Scientist: How does a nanobody grip a helical surface where small alanines and greasy leucines lie among charged side chains?

Colleague: That is the problem posed by this DNA-packaging protein from Bacillota. The structures and effects I describe are predictions, and real binding may differ.

Scientist: Here is the target: MMLELVRKALRVDGPDHDEEIQGLIAAARADLALSGVALEKAQSDDDPLIERAIITYCRAEFDYADQATDKLRQSYEMLKRHLTLSEEYRGGSS

And the starting nanobody: QVQLVETGGGLVQPGGSLRLSCTASGFLSEFDVLTWYRQAPGKQRELVAVIYGARNKPNYTDSVRGRFTISRDNTKNMVYLQMNSLKPEDTAVYYCNVFEDGSWGQGTQVTVSS

A model of the two together, with the target as the first chain:
Amino acid sequence: MMLELVRKALRVDGPDHDEEIQGLIAAARADLALSGVALEKAQSDDDPLIERAIITYCRAEFDYADQATDKLRQSYEMLKRHLTLSEEYRGGSS
Amino acid sequence: QVQLVETGGGLVQPGGSLRLSCTASGFLSEFDVLTWYRQAPGKQRELVAVIYGARNKPNYTDSVRGRFTISRDNTKNMVYLQMNSLKPEDTAVYYCNVFEDGSWGQGTQVTVSS
């Protein structure tokens, strides 16, 4: 489940941050969709590249005061660009 | 589940402006991802703008970037879409929603025509 994957990646124990983490997950999916990833793919729970993008976004945004934040944002942007250029992940052109 | 009601649509000339409002009937969390979609006749509903409430980081589809501004007022349970430099291709029914969790309302019609 995406929430559990993100908790683990953020090294967060228990449910105290679940509402914030779920918000960040949703924000990542919405950003992917706005950028041209098919909504169906952006909302996938079983695609490894989508999982990687969401985790990277959440790591960047959960503790945005960290010095690693800029690198994580760059990694997210690179993953997003890769997804938007891939025919498997692009939304329909209508 | 939060119900959202859209208002503020209308008929406007190209180059004009409109401000859409979205009123929530229930509580909006600071962590809710708030969206505007639009649906032109014969087309699929498309995501237009997103605001992430906890961080206030709005984003937009390319066709409206620089012209539309999404915002929220947590004290009034409201979401707004300021639409400037309107074009005929912006003609659509506009819908506000919470990403992945909301129900679709009736929307508000925006028509850009001379």
């Amino acid at each position: 489940m995406m929430l559990e994957l993100v908790r683990k990646a953020l090294r967060v124990d228990g449910p105290d941050h679940d509402e914030e983490i779920q918000g960040l997950i949703a924000a990542a999916r919405a950003d992917l969709a706005l950028s041209g990833v098919a909504l169906e793919k952006a909302q996938s729970d079983d695609d490894p590249l989508i999982e990687r993008a969401i985790i990277t976004y959440c790591r960047a945004e959960f503790d945005y005061a960290d010095q690693a934040t800029d690198k994580l944002r760059q990694s997210y942007e690179m993953l997003k660009r890769h997804l938007t250029l891939s025919e498997e992940y692009r939304g329909g052109s209508s | 589940q939060v119900q959202l009601v859209e208002t503020g649509g209308g008929l406007v000339q190209p180059g004009g402006s409109l401000r859409l409002s979205c009123t929530a009937s229930g509580f909006l969390s600071e962590f809710d991802v708030l969206t505007w979609y639009r649906q032109a006749p014969g087309k699929q509903r498309e995501l237009v703008a997103v605001i992430y409430g906890a961080r206030n980081k709005p984003n937009y589809t390319d066709s409206v970037r620089g012209r539309f501004t999404i915002s929220r007022d947590n004290t009034k349970n409201m979401v707004y879409l300021q639409m400037n430099s309107l074009k005929p291709e912006d003609t659509a029914v506009y819908y506000c929603n919470v990403f992945e969790d909301g129900s679709w309302g009736q929307g508000t019609q925006v028509t850009v025509s001379s």

Numbering runs sequentially along each chain, without an antibody scheme. What does the nanobody mutation V33P do?

Colleague: Predicted affinity decreases sharply. In CDR1, Val33 rests on the target's Ala26 and Ala27, whereas proline reaches only Ala26 and may also distort the backbone. A new hydrogen bond from binder Arg55 to target Tyr64 doesn't compensate.

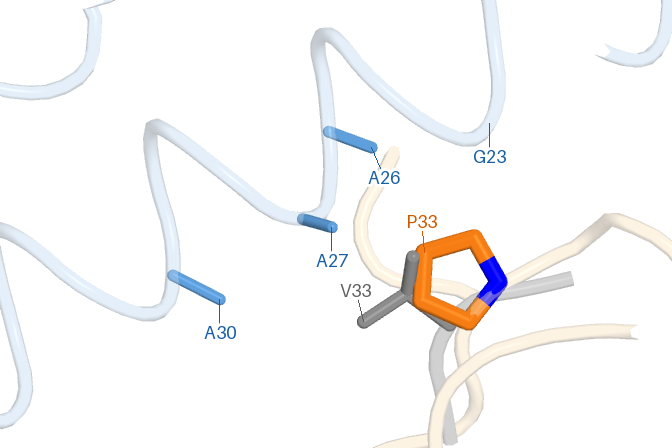
V33P near target Ala26 and Ala27, with the old side chain gray, the new one orange and target residues blue. In every panel, a dashed line is a polar contact in that particular model; the text counts only contacts that most of the models share.

Scientist: What about F31R+V33F?

Colleague: There is a large decrease in predicted affinity. CDR1's Phe31 originally lies against target Glu19 and Glu20. Arginine might suit those acids, but this candidate has no reliable placement, so its contacts cannot be read.

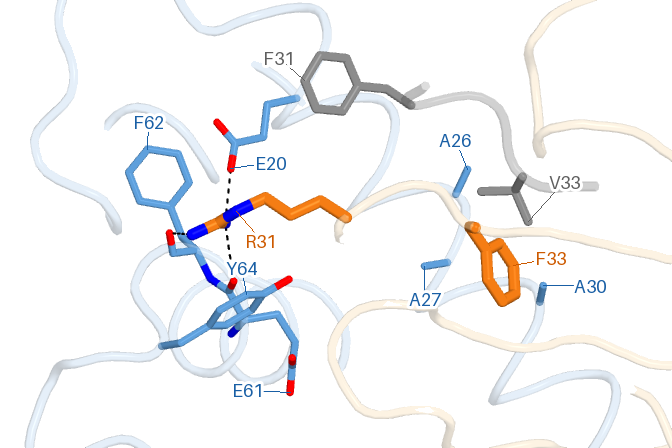
F31R+V33F with target Glu20, Ala26 and Ala27.

Scientist: And V33F+V50L?

Colleague: Predicted affinity decreases steeply, and the binding position is again uncertain. Val50, in CDR2, normally touches target Ala30 and Leu34. Both candidates containing Phe33 suffer, hinting at crowding against the helix, though neither isolates it.

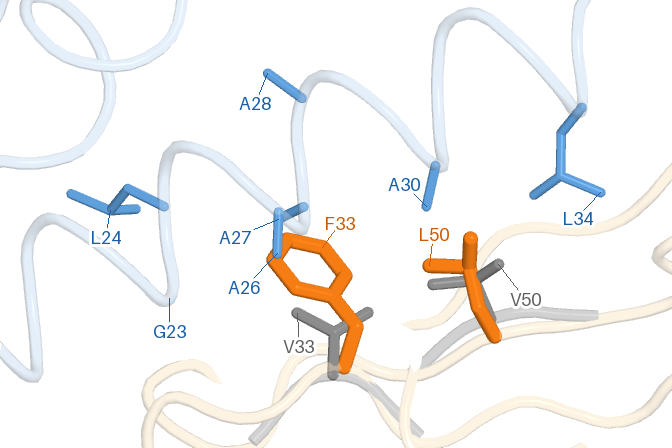
V33F+V50L, laid onto the earlier design's pose, near target Ala26, Ala27, Ala30 and Leu34.

Scientist: How does V50Q+R55W fare?

Colleague: It greatly decreases predicted affinity, leaving no trustworthy arrangement. CDR2's Arg55 had formed salt bridges with target Glu20 and Glu61, which tryptophan cannot do, while glutamine brings polarity to a greasy contact. Either could contribute.

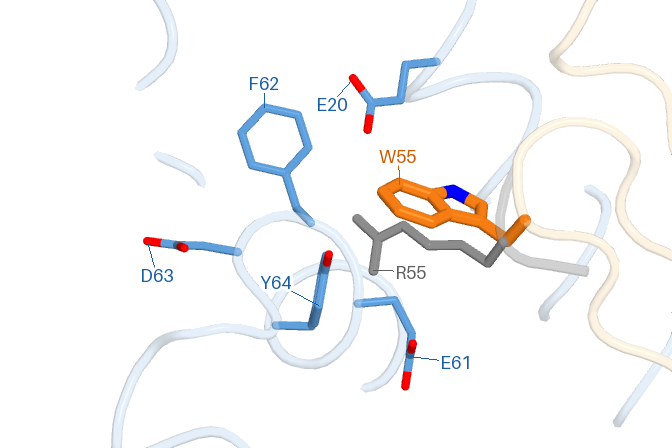
R55W, laid onto the earlier design's pose, near target Glu20, Glu61 and Tyr64.

Scientist: What happens with Y52F?

Colleague: Predicted affinity increases, and this becomes the working design. Both rings cover target Gly23, Leu24 and Ala27 from CDR2, so the contacts don't explain the gain. Perhaps this nonpolar patch is better covered without a hydroxyl that must shed water.

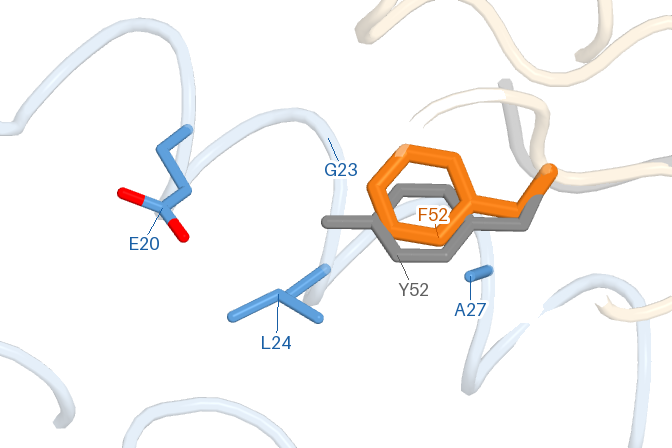
Y52F with target Gly23, Leu24 and Ala27.

Scientist: What does R55Q do on that background?

Colleague: It decreases predicted affinity. Arg55 pairs with target Glu20, hydrogen-bonds to the Glu61 backbone and leans on Tyr64. Shorter, neutral glutamine only grazes Glu61 and Tyr64, suggesting that reach and charge matter. Binder Glu100 also loses target Gln43.

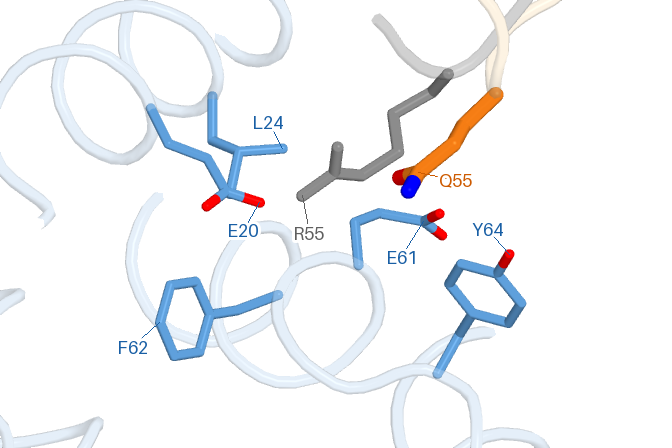
R55Q with target Glu20, Glu61 and Tyr64.

Scientist: And F52L+F99Y?

Colleague: Predicted affinity decreases substantially. Leu52 retains only Ala27 of the target patch. In CDR3, Phe99 spans target Ala26, Arg29, Ala30 and Leu39, but tyrosine loses Leu39. Thinner packing at both sites is a plausible cause.

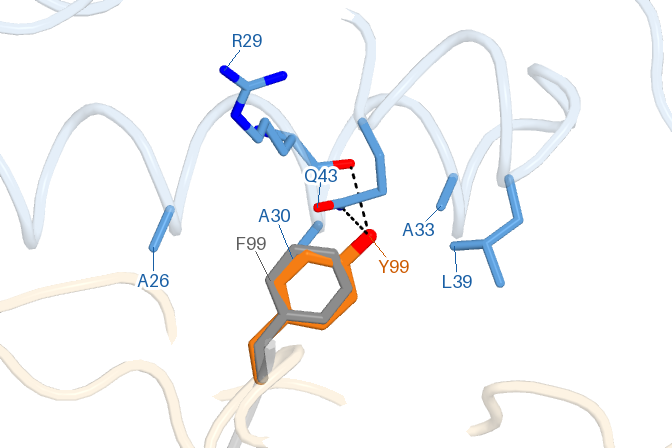
F99Y with target Ala26, Arg29, Ala30 and Leu39.

Scientist: What about F99E?

Colleague: Here predicted affinity decreases. Glutamate just brushes target Ala26 and forms no salt bridge with Arg29, so the ring's broad nonpolar cover seems to be what this spot needs. Binder Lys57 also loses its salt bridge to target Glu61.

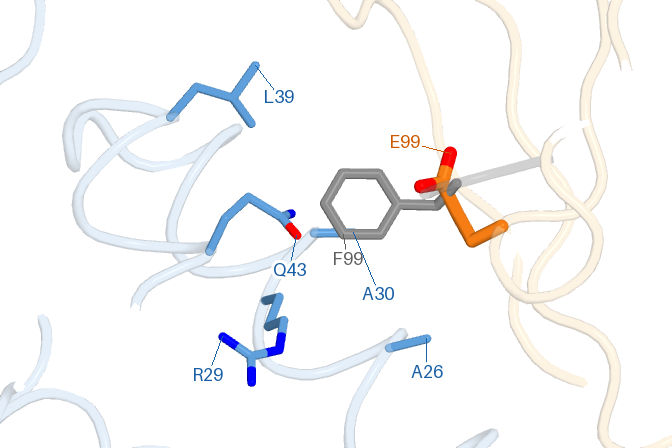
F99E with target Ala26, Arg29 and Leu39.

Scientist: How does R55L+F99Y compare?

Colleague: Predicted affinity decreases relative to the working design. Leu55 touches target Glu61 but cannot supply arginine's salt bridge or hydrogen bond, and Tyr99 again misses target Leu39. Their shares of the loss cannot be separated.

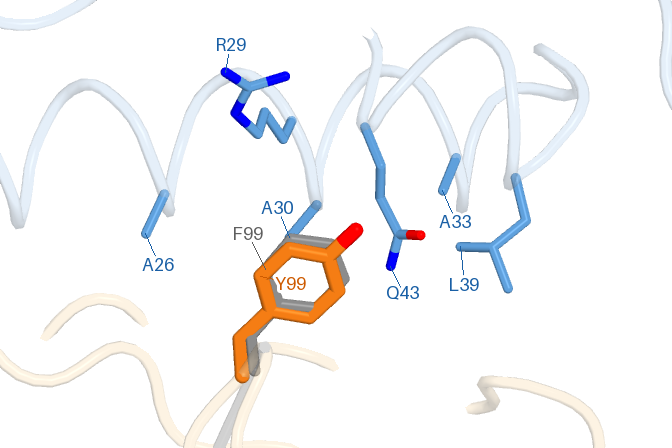
F99Y with target Ala26, Ala30 and Leu39.

Scientist: And V50Y+E100Q?

Colleague: The pair increases predicted affinity, and both mutations carry forward. Tyr50 keeps valine's contacts with target Ala30 and Leu34, and also touches and hydrogen-bonds to Asp31. In CDR3, Gln100 gives up glutamate's salt bridge to target Arg29 and hydrogen bond to Gln43. Tyrosine looks the likelier contributor, but this candidate alone can't establish that.

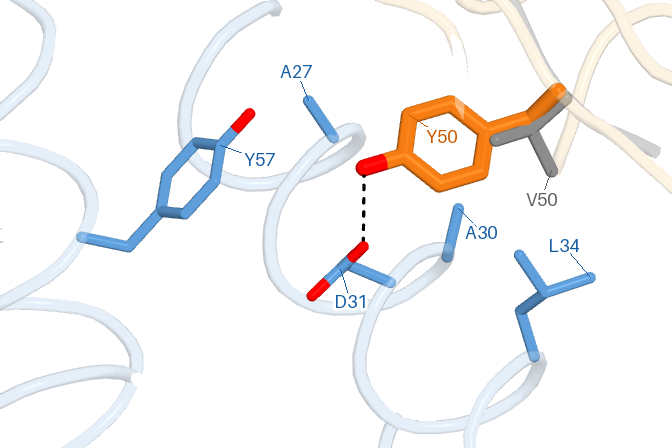
V50Y with target Ala30, Asp31 and Leu34.

Scientist: What comes of E30K+D32Y?

Colleague: Predicted affinity increases, so both join the working design. Neither CDR1 position holds a lasting contact with the target before or after, which leaves the gain unexplained. Removing two negative charges and adding a positive one might suit this acid-rich surface, or the loop's shape might change.

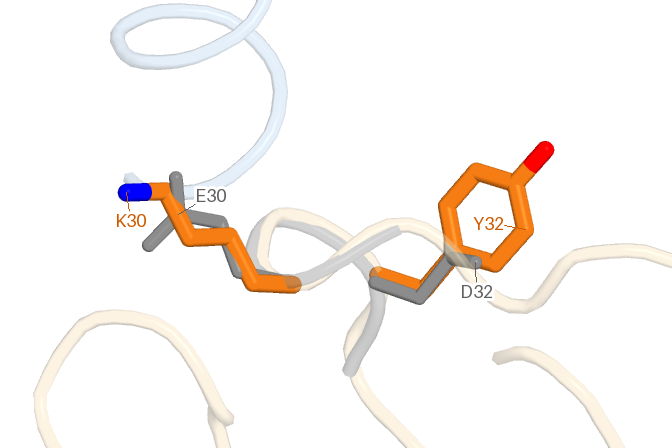
E30K+D32Y, with no target residue close enough to draw.

Scientist: And F31L+F52S?

Colleague: A large decrease in predicted affinity follows. Leu31 keeps target Glu19 but loses Glu20, while Ser52 scarcely reaches Ala27 and leaves Gly23 and Leu24. Smaller side chains apparently cannot cover what the two rings did.

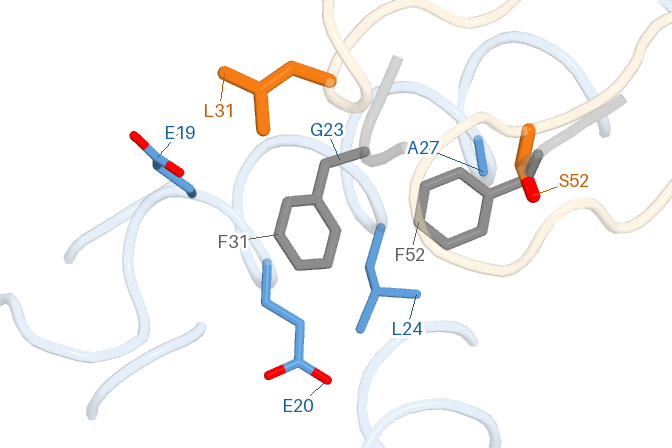
F31L+F52S with target Glu19, Glu20, Gly23, Leu24 and Ala27.

Scientist: What does Y50V do?

Colleague: Predicted affinity decreases. Valine still touches target Ala30 and Leu34 but loses Asp31, and the framework's Thr61 parts from target Leu34. This single reversal shows that Tyr50 contributes in its own right.

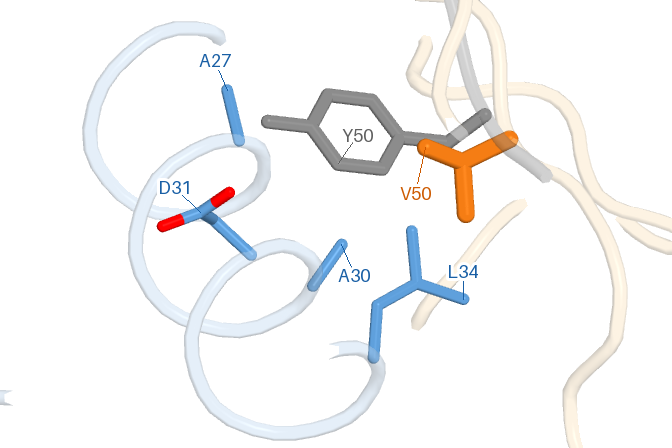
Y50V with target Ala30, Asp31 and Leu34.

Scientist: How about F52W+R55F?

Colleague: That decreases predicted affinity considerably. Trp52 meets the same target residues as phenylalanine. Phe55, however, forfeits the Glu20 salt bridge and the hydrogen bonds to the target backbone at Glu61 and Phe62. Those losses are the visible suspect, though tryptophan's bulk may also matter.

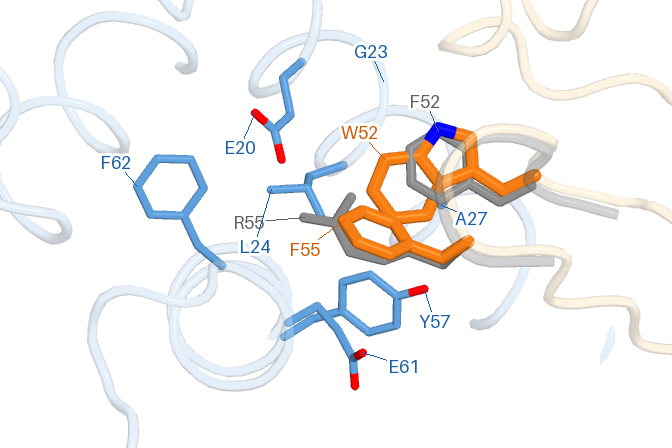
F52W+R55F with target Glu20, Leu24, Glu61 and Phe62.

Scientist: And Y50F?

Colleague: Predicted affinity is essentially unchanged, and the working design keeps tyrosine. Phenylalanine loses the hydrogen bond to target Asp31 but still lies against Ala30, Asp31 and Leu34, and adds Ala27. Given valine's result, the ring seems more important than the hydroxyl.

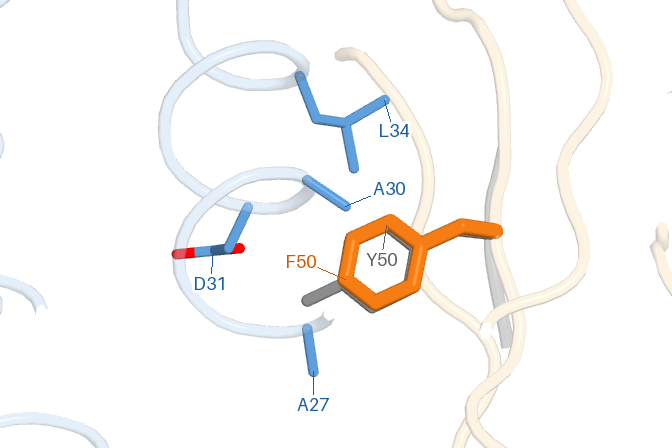
Y50F with target Ala27, Ala30, Asp31 and Leu34.

Scientist: What about S29L+F31P?

Colleague: Predicted affinity decreases by a wide margin. CDR1's Ser29 hydrogen-bonds to target Glu19, whereas leucine has no hydroxyl and drops out of contact. Pro31 touches Glu19 but not Glu20, and may reshape the loop.

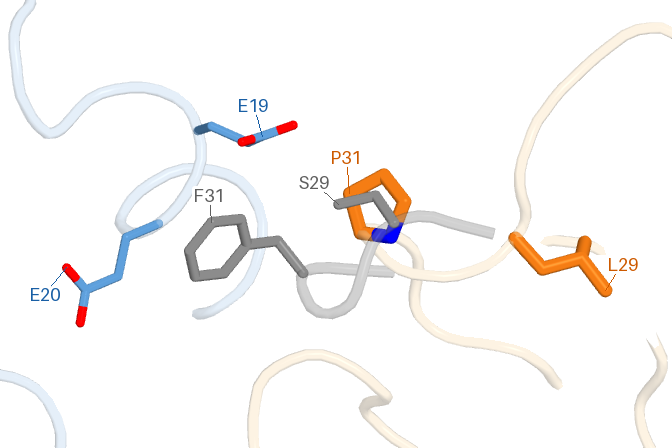
S29L+F31P with target Glu19 and Glu20.

Scientist: And F99V+Q100E?

Colleague: Together they decrease predicted affinity. Glu100 regains its salt bridge with target Arg29, but Val99 keeps only Ala26 of the ring's partners. The restored charge pair apparently cannot offset the lost packing.

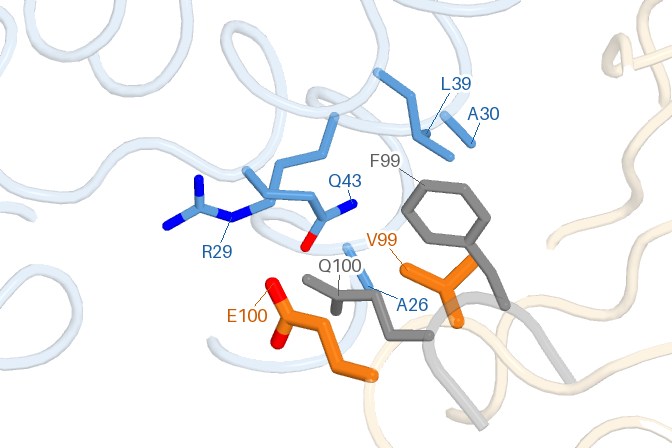
F99V+Q100E with target Ala26, Arg29, Leu39 and Gln43.

Scientist: What does S29A+Y50D do?

Colleague: Predicted affinity decreases heavily. Ala29 loses the hydrogen bond to target Glu19. Asp50 hardly meets target Ala30 and Leu34, and replaces the ring with a negative charge near Asp31, probably a poor match.

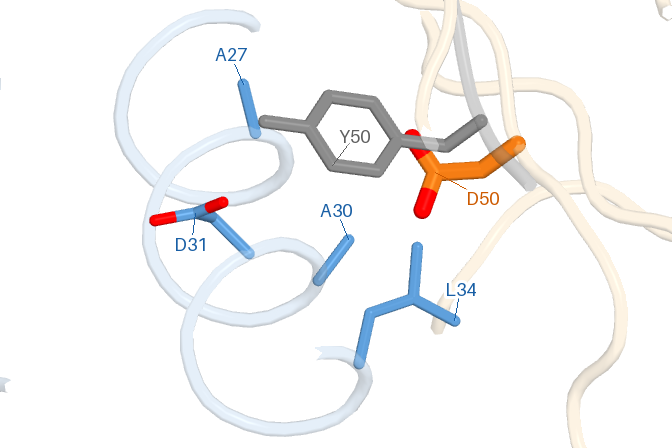
S29A+Y50D with target Ala30, Asp31 and Leu34.

Scientist: Which design comes out best overall?

Colleague: The one carrying E30K+D32Y+V50Y+Y52F+E100Q, with a confidently modelled interface and a large increase in predicted affinity over the start.

Its sequence is: QVQLVETGGGLVQPGGSLRLSCTASGFLSKFYVLTWYRQAPGKQRELVAYIFGARNKPNYTDSVRGRFTISRDNTKNMVYLQMNSLKPEDTAVYYCNVFQDGSWGQGTQVTVSS

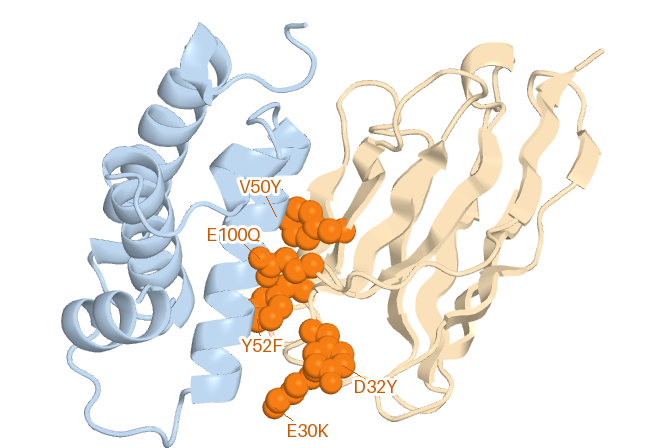
The final complex, with the target pale blue, the binder pale orange and side chains differing from the start as orange spheres.

Scientist: So what does this target want from a binder?

Colleague: The predictions favor aromatic rings over its small and nonpolar helix residues: Phe52 on target Gly23, Leu24 and Ala27, Tyr50 or Phe50 on Ala30, Asp31 and Leu34, and Phe99 reaching from Ala26 to Leu39. Compact Val33 covers target Ala26 and Ala27, while framework Leu47 and Thr61 meet target Leu34.

At the acidic residues, the favored design has Arg55 pairing with target Glu20, Lys57 pairing with Glu61, Ser29 and Asn59 hydrogen-bonding to Glu19 and Asp31 respectively, and Phe31 lying across Glu19 and Glu20. Lys30 with Tyr32 helps for uncertain reasons, and a salt bridge from position 100 appears dispensable.

The predictions disfavor proline at 33, a neutral residue at 55, and small or acidic replacements for the ring at 50 or 99. On evidence from paired mutations alone, they also discourage bulk at 33, shrinking Phe31 or Phe52, and removing Ser29's hydroxyl.